# Tuning a minibinder against a helix-turn-helix protein

The target is a helix-turn-helix type 11 domain-containing protein from Bacillaceae, and the binder is a 76-residue minibinder.

Target sequence: MNINERALVHLSGIYSKLLGYLLVHRDADGNVAYDISELSDELGLSKRTAILRMQQLEQFGAIQTEKQGVCRIITTRIEKTPISLCYQALHALKRKPGLAEDPLKLADEMNVDEKDAEMILHVLSK

Starting design: SRARFVEFLQQLLGFYYVAHLHLAEKRIVAELERQHGPAVTAEEREAREAELDRRIEKVAAEAAAFYARFIQRILQ

Predicted complex (target, then binder):
Amino acid sequence: MNINERALVHLSGIYSKLLGYLLVHRDADGNVAYDISELSDELGLSKRTAILRMQQLEQFGAIQTEKQGVCRIITTRIEKTPISLCYQALHALKRKPGLAEDPLKLADEMNVDEKDAEMILHVLSK
Amino acid sequence: SRARFVEFLQQLLGFYYVAHLHLAEKRIVAELERQHGPAVTAEEREAREAELDRRIEKVAAEAAAFYARFIQRILQ
Repeated sequence: MNINERALVHLSGIYSKLLGYLLVHRDADGNVAYDISELSDELGLSKRTAILRMQQLEQFGAIQTEKQGVCRIITTRIEKTPISLCYQALHALKRKPGLAEDPLKLADEMNVDEKDAEMILHVLSK
Repeated sequence: SRARFVEFLQQLLGFYYVAHLHLAEKRIVAELERQHGPAVTAEEREAREAELDRRIEKVAAEAAAFYARFIQRILQ
């Protein structure tokens, strides 16, 4: 599998759109009541895909399911997800190729722990 | 740690897996529409949905196996 910048941007955008939809429907208490069929129609997704992407947002800690059809938005900032981190690293490496050999400096550039930068570099080298 | 690395990979590849299924579903829907025309009756819609489910289940199994093998190669 080839990890590339264009795919990472596209995939990140899909989850940002989903969070944006949830934000528009958020009530005063921070809860979102939603119908998965309506959500999938609005976003141009199949019901299967919408369910899976909601599950992924919960795995990232961006939302929390309160009950069937109701979630709470925990954060809209998904820049620390694996897909966003790989995008940021590829972008940084294009500007400063030497960062590939210096996990500490890459970590500083990306504002992440050195262990995370080492992990990202390992994934990208494959 | 190894557990953190595995979690990172599973989340990253999960994005690709879901995108793979989304694109496959759109392709299969288009193929079925081209081959059979629009489903007009309730019976036709039910049959079309069942066929879509069968094809998607096969793609999902193949994609899951592909990404599982990819994870194992990275961990070696």

The site on the target combines a largely hydrophobic surface, including Leu11, Pro82, Ile83, Met119 and Val123, with a more polar stretch from Ser46 to Gln56. The binder's first helix makes most of the contacts, while its second reaches target Met1, Arg48 and Lys126.

All structures and binding outcomes here are computed estimates, not measurements. Each mutant is made from the running best, initially the starting design, and compared with it.

## 1. V18L

Binder Val18, in the first helix, sits against target Leu52, Arg53 and Gln56. When V18L is introduced, predicted binding declines sharply. The mutant cannot be placed reliably on the target, so its contacts are unknown, but leucine may be too long for this spot.

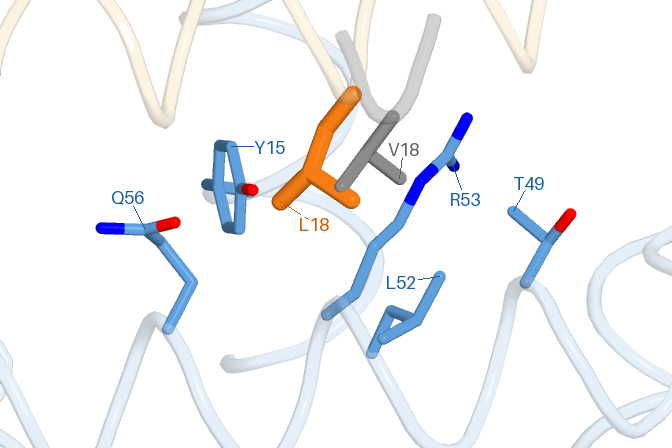
V18L near target Leu52, Arg53 and Gln56, with the old side chain gray, the new one orange and target residues blue. Throughout, dashed lines are the polar contacts of just the one model drawn; the description keeps to bonds found in a majority of the models.

## 2. F8Y

Binder Phe8 nestles among target Pro82, Cys86, Met119, Ile120 and Val123. The F8Y change is predicted to hurt binding badly, and no convincing complex emerges. Tyrosine adds only a hydroxyl, but burying that polar group in such greasy surroundings is probably costly.

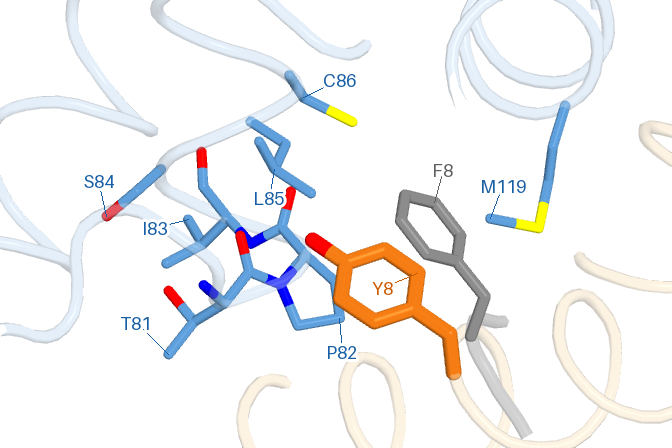
F8Y laid onto the earlier design's pose, near target Pro82, Cys86 and Met119.

## 3. F5H/V18N

Binder Phe5 touches target Met119, His122 and Val123, while Val18 meets target Leu52, Arg53 and Gln56. In silico, F5H/V18N should lower affinity greatly. The binder's placement becomes uncertain. Both mutations make a hydrophobic contact polar, and either could be responsible.

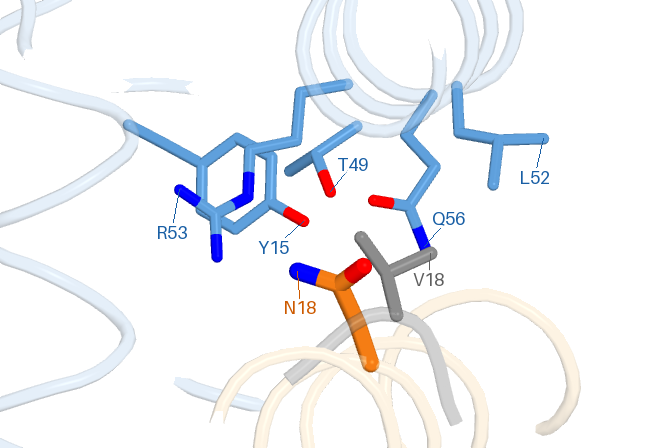
V18N laid onto the earlier design's pose, near target Leu52, Arg53 and Gln56.

## 4. L12M/E25R

Binder Leu12 rests on target Pro82, Ile83 and Cys86, and Glu25 hydrogen-bonds to target Ser46. Per the model, L12M/E25R probably impairs recognition severely. There is no dependable structure to inspect, but the cause could be altered packing, a new positive charge near target Arg48, or both.

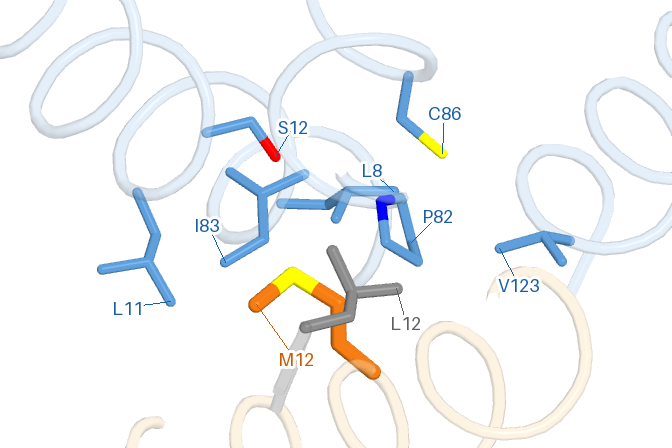
L12M beside target Pro82, Ile83 and Cys86.

## 5. F5L

F5L removes the binder ring that lies against target Met119, His122 and Val123. Predicted binding improves, and this mutant becomes the running best. Of those partners, Leu5 keeps only Met119. A smaller side chain may let the helix settle more comfortably, though the contacts alone do not explain the gain.

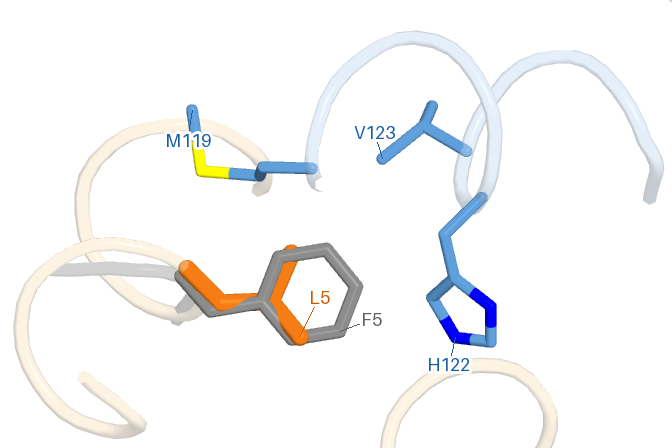
F5L beside target Met119, His122 and Val123.

## 6. I56M

Binder Ile56, in the second helix, leans on target Arg48. For I56M, computed binding shows no clear movement, and the mutation is not kept. Methionine touches the same arginine, apparently doing much the same job.

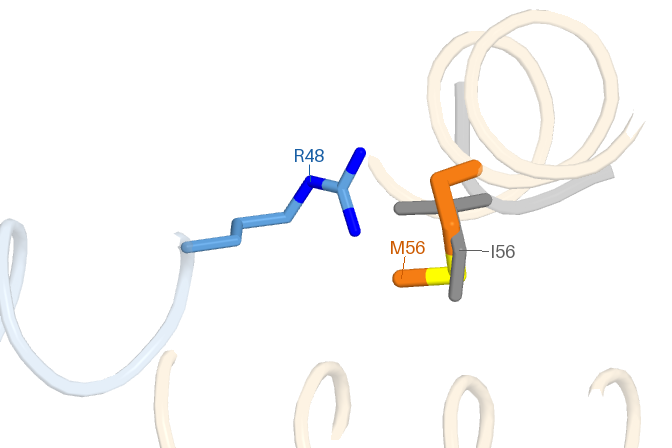
I56M next to target Arg48.

## 7. K26E/F70I

Binder Lys26 grazes target Gly44, while Phe70 contacts target Met1 and Lys126. When K26E/F70I is introduced, predicted binding holds steady, so the running best stands. Ile70 still touches target Met1, but binder Tyr16, Phe66 and Tyr67 lose it. A new backbone hydrogen bond from binder Phe15 to target Arg53 may compensate.

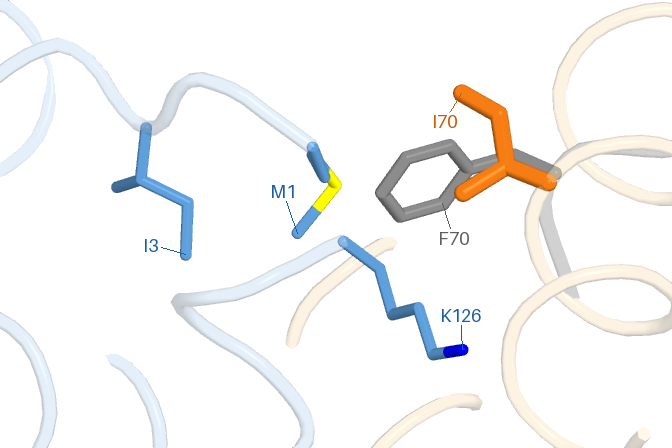
F70I among target Met1, Ile3 and Lys126.

## 8. L13A/F70E

Binder Leu13 and Phe70 reach target Met1 from different helices, and Phe70 also touches target Lys126. The L13A/F70E change is predicted to help binding greatly, and both mutations join F5L in the running best.

Ala13 only brushes Met1, whereas Glu70 lies against it and hydrogen-bonds to its backbone. Binder Leu5 gains target His122, Phe8 gains target Leu85, and Leu12 trades target Cys86 for Met1. Alanine may make room for the target's N-terminus while glutamate anchors it, but neither can be credited alone.

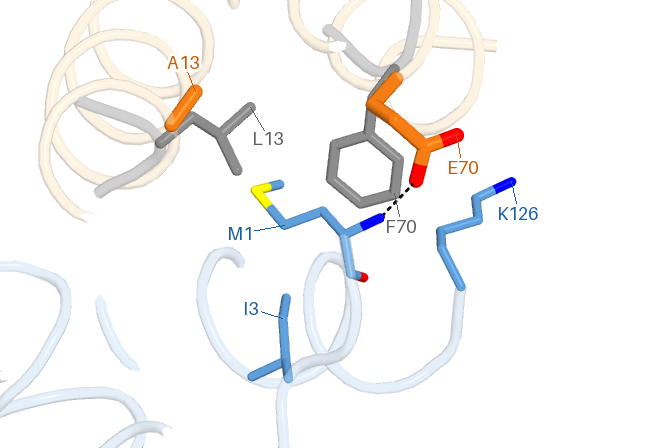
F70E and L13A with target Met1, Ile3 and Lys126.

## 9. L5W/V18S

Binder Leu5 contacts target Met119 and His122, and Val18 now meets target Thr49, Leu52 and Arg53. In silico, L5W/V18S should lower affinity substantially. Trp5 reaches into the patch used by binder Phe8, which loses target Leu85 and Met119, while Ser18 makes no lasting contact. Both crowding and lost packing may contribute.

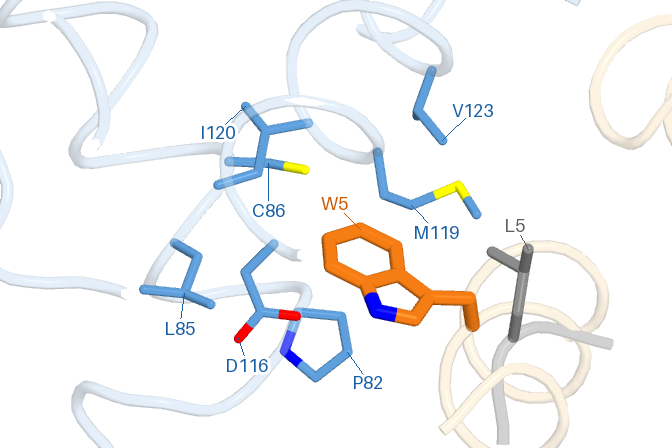
L5W near target Pro82, Cys86 and Met119, with the old binder laid onto the new pose.

## 10. I56M/R73L

Binder Ile56 touches target Arg48, and Arg73 hydrogen-bonds to the backbone of target Lys126. Per the model, I56M/R73L probably leaves recognition intact, and neither mutation is kept. Met56 retains its contact while Leu73 disengages, suggesting that the bond to the target's C-terminus adds little.

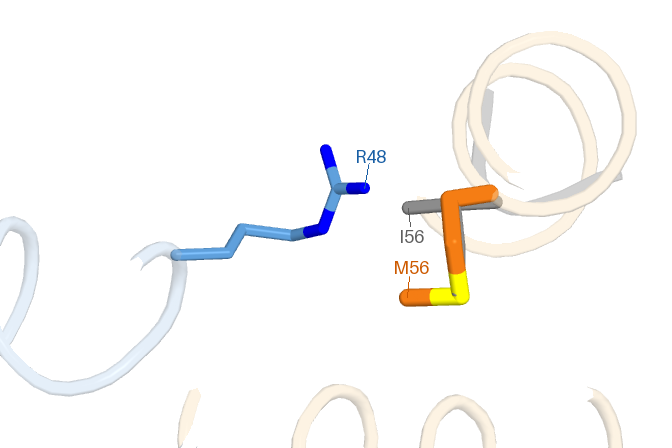
I56M alongside target Arg48.

## 11. Y16L/I56M

Binder Tyr16 lies against target Met1, Asn2 and Leu11 and hydrogen-bonds to the Asn2 backbone, while Ile56 meets target Arg48. With Y16L/I56M, predicted binding deteriorates markedly versus the running best. Leu16 touches target Met1 and Ile83 but loses Asn2 and Leu11, and Met56 has no stable partner. Since I56M is tolerated in earlier mutants, losing the ring is the likelier cause.

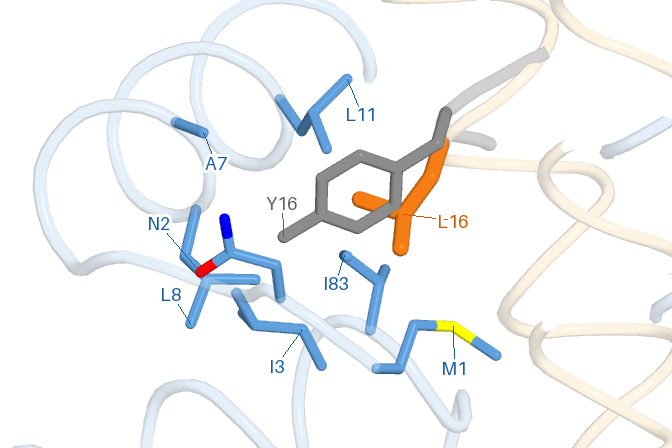
Y16L among target Met1, Asn2, Leu11 and Ile83.

## 12. L12P

Binder Leu12 fits against target Met1, Ile3, Pro82 and Ile83. For L12P, computed binding heads steeply downward, with no trustworthy bound arrangement. Proline lacks the backbone NH that helical hydrogen bonding needs, so it probably distorts the main binding helix as well as removing leucine's packing.

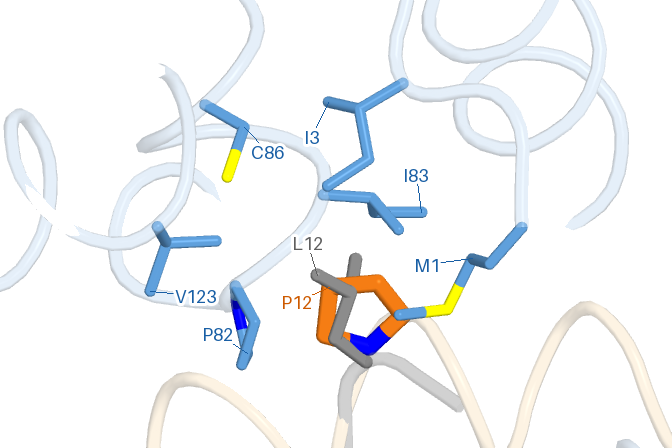
L12P laid onto the earlier design's pose, near target Met1, Ile3, Pro82 and Ile83.

## 13. Q11W/E70F

Binder Gln11 touches target Pro82, and Glu70 hydrogen-bonds to the backbone of target Met1. When Q11W/E70F is introduced, predicted binding falls a long way. Trp11 adds contacts with target Gln59 and Phe60, but Phe70 touches Met1 without the hydrogen bond, and binder Tyr16 loses its bond to target Asn2. Those polar links may outweigh the added packing, although tryptophan's bulk could also be at fault.

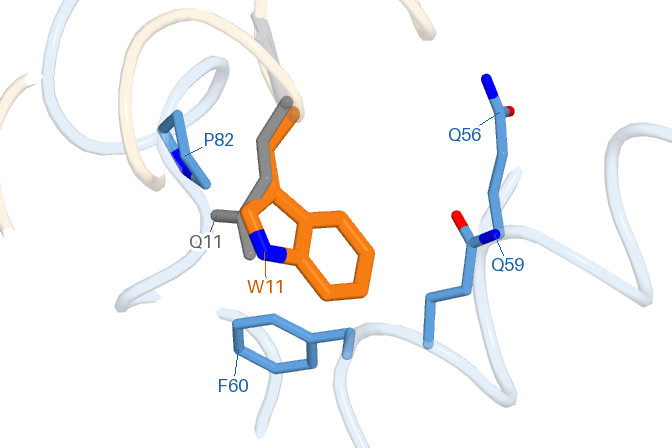
Q11W beside target Gln59, Phe60 and Pro82.

## 14. L5E/Y16F

Binder Leu5 rests on target Met119 and His122, and Tyr16 on target Met1, Asn2 and Leu11. The L5E/Y16F change is roughly neutral for predicted binding and is not carried forward. Glu5 keeps Met119 and hydrogen-bonds to His122. Phe16 gives up the bond to Asn2 but adds target Ile3 and Leu8, suggesting that the ring matters more than its hydroxyl.

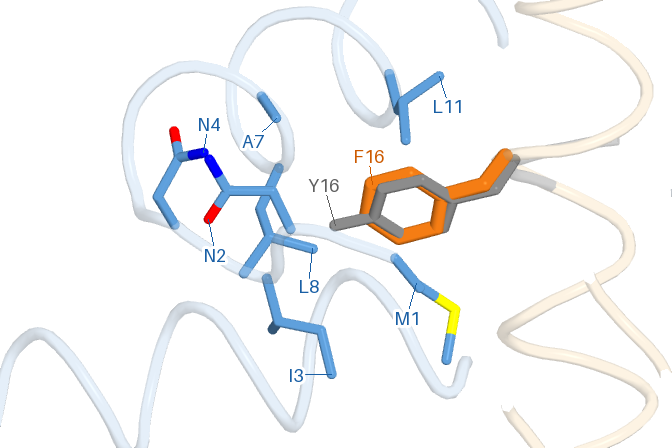
Y16F among target Met1, Asn2, Ile3, Leu8 and Leu11.

## 15. I74Y

Binder Ile74, late in the second helix, contacts target Val123 and Lys126, and its backbone hydrogen-bonds to target His122. In silico, I74Y should not appreciably alter affinity, so isoleucine stays. Tyr74 keeps those interactions, reaches target Met1 and Ile3, and bonds to the Met1 backbone. Why these additions bring no gain is unclear.

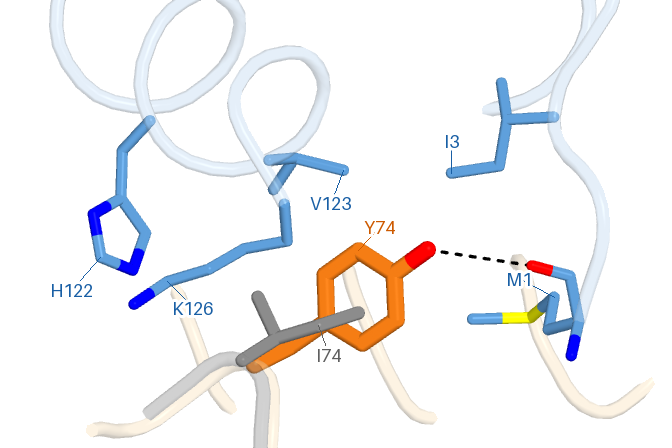
I74Y with target Met1, Ile3, His122, Val123 and Lys126.

## 16. Q76G

Gln76, the binder's last residue, makes a backbone hydrogen bond to target Lys126. Per the model, Q76G probably leaves recognition unchanged, and it is not kept. Gly76 has no persistent contact, which may matter little at a flexible chain end.

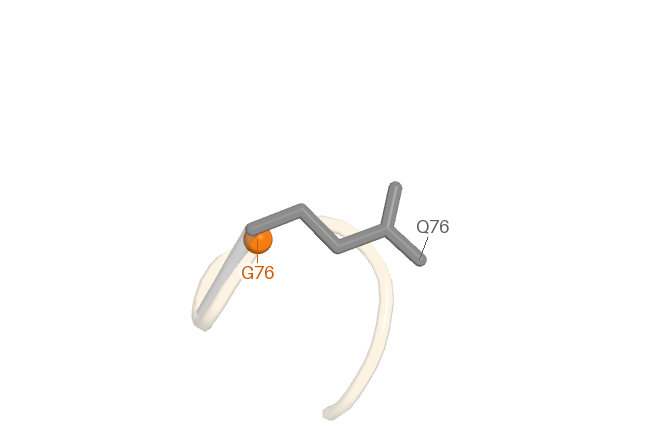
Q76G, with no target residue close enough to draw.

## 17. A19E

Binder Ala19, in the first helix, only skims target Leu11 and Arg53. With A19E, predicted binding improves over the running best, and the mutation is carried forward.

Glu19 forms a salt bridge with target Arg53, hydrogen-bonds to target His10 and packs against His10 and Leu11. The longer, acidic side chain appears to reach partners that alanine cannot use. That probably outweighs losing binder Gly14's backbone bond to target Gln56 and binder His22's contact with target Leu45.

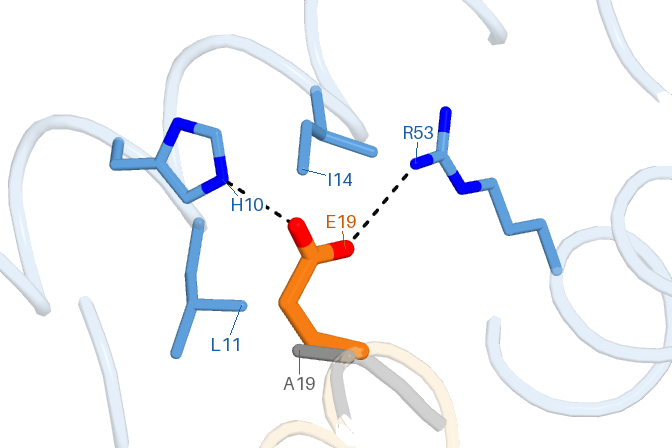
A19E among target His10, Leu11, Ile14 and Arg53.

## 18. R4N/R73D

Binder Arg4 forms a salt bridge with target Asp116, and Arg73 bonds to the backbone of target Lys126. For R4N/R73D, computed binding stays about level, and both arginines remain in the running best. Asn4 merely grazes target Met119 and Asp73 makes no regular contact. The lost interactions may be worth little because water competes for them.

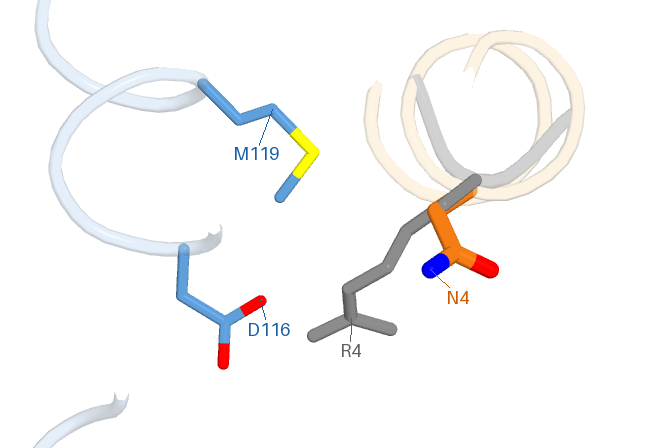
R4N near target Asp116 and Met119.

## 19. Q76E

Binder Gln76 now only brushes target Lys126. When Q76E is introduced, predicted binding holds steady, and the running best is unchanged. Glu76 stays just as loosely engaged, so its charge apparently finds little use.

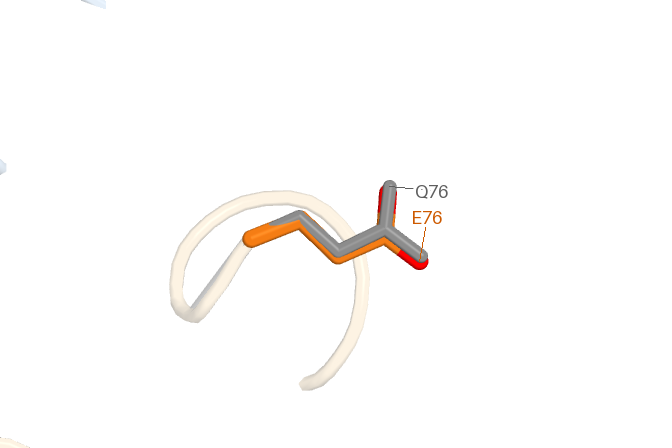
Q76E, with no target residue near enough to show.

## The overall best design

The best design is mutant 17, which carries F5L/L13A/A19E/F70E. It is predicted to bind far better than the starting design, and its interface is modelled with confidence.

Final sequence: SRARLVEFLQQLAGFYYVEHLHLAEKRIVAELERQHGPAVTAEEREAREAELDRRIEKVAAEAAAFYAREIQRILQ

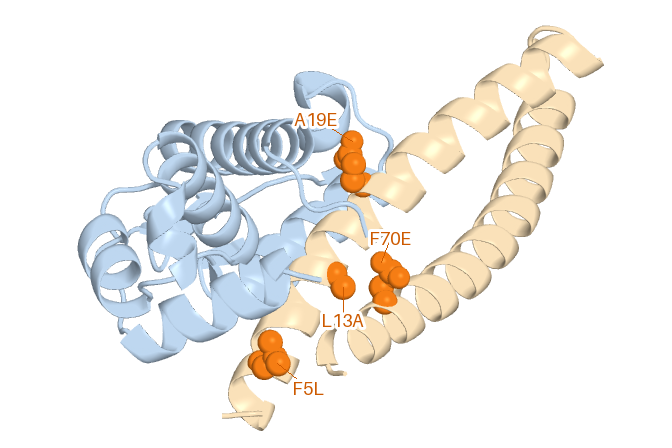
The whole final complex, with the target pale blue, the binder pale orange and side chains that differ from the start as orange spheres.

## What this target wants from a binder

The predictions favor a hydrophobic face on the binder's first helix. It places Phe8 in the patch around target Pro82 and Met119, Leu12 and the unvaried Phe15 against target Ile83, and a compact Val18 beside target Leu52. Binder position 16 does best with an aromatic ring, either tyrosine or phenylalanine. At position 5, leucine is preferred to phenylalanine, and glutamate is tolerated alongside Y16F.

Around that face, they favor well-placed acidic side chains. Binder Glu19 links target His10 and Arg53, while Glu70, paired with a small Ala13, holds the backbone of target Met1. Binder positions 4, 26, 56, 73, 74 and 76 appear more forgiving, and extra contacts there need not improve predicted binding.

The clearest things to avoid are tyrosine at binder position 8, proline at 12 and leucine at 18. Polar residues at 18, leucine at 16, tryptophan at 5 or 11, and the L12M/E25R pair also look risky, though that evidence comes only from double mutants.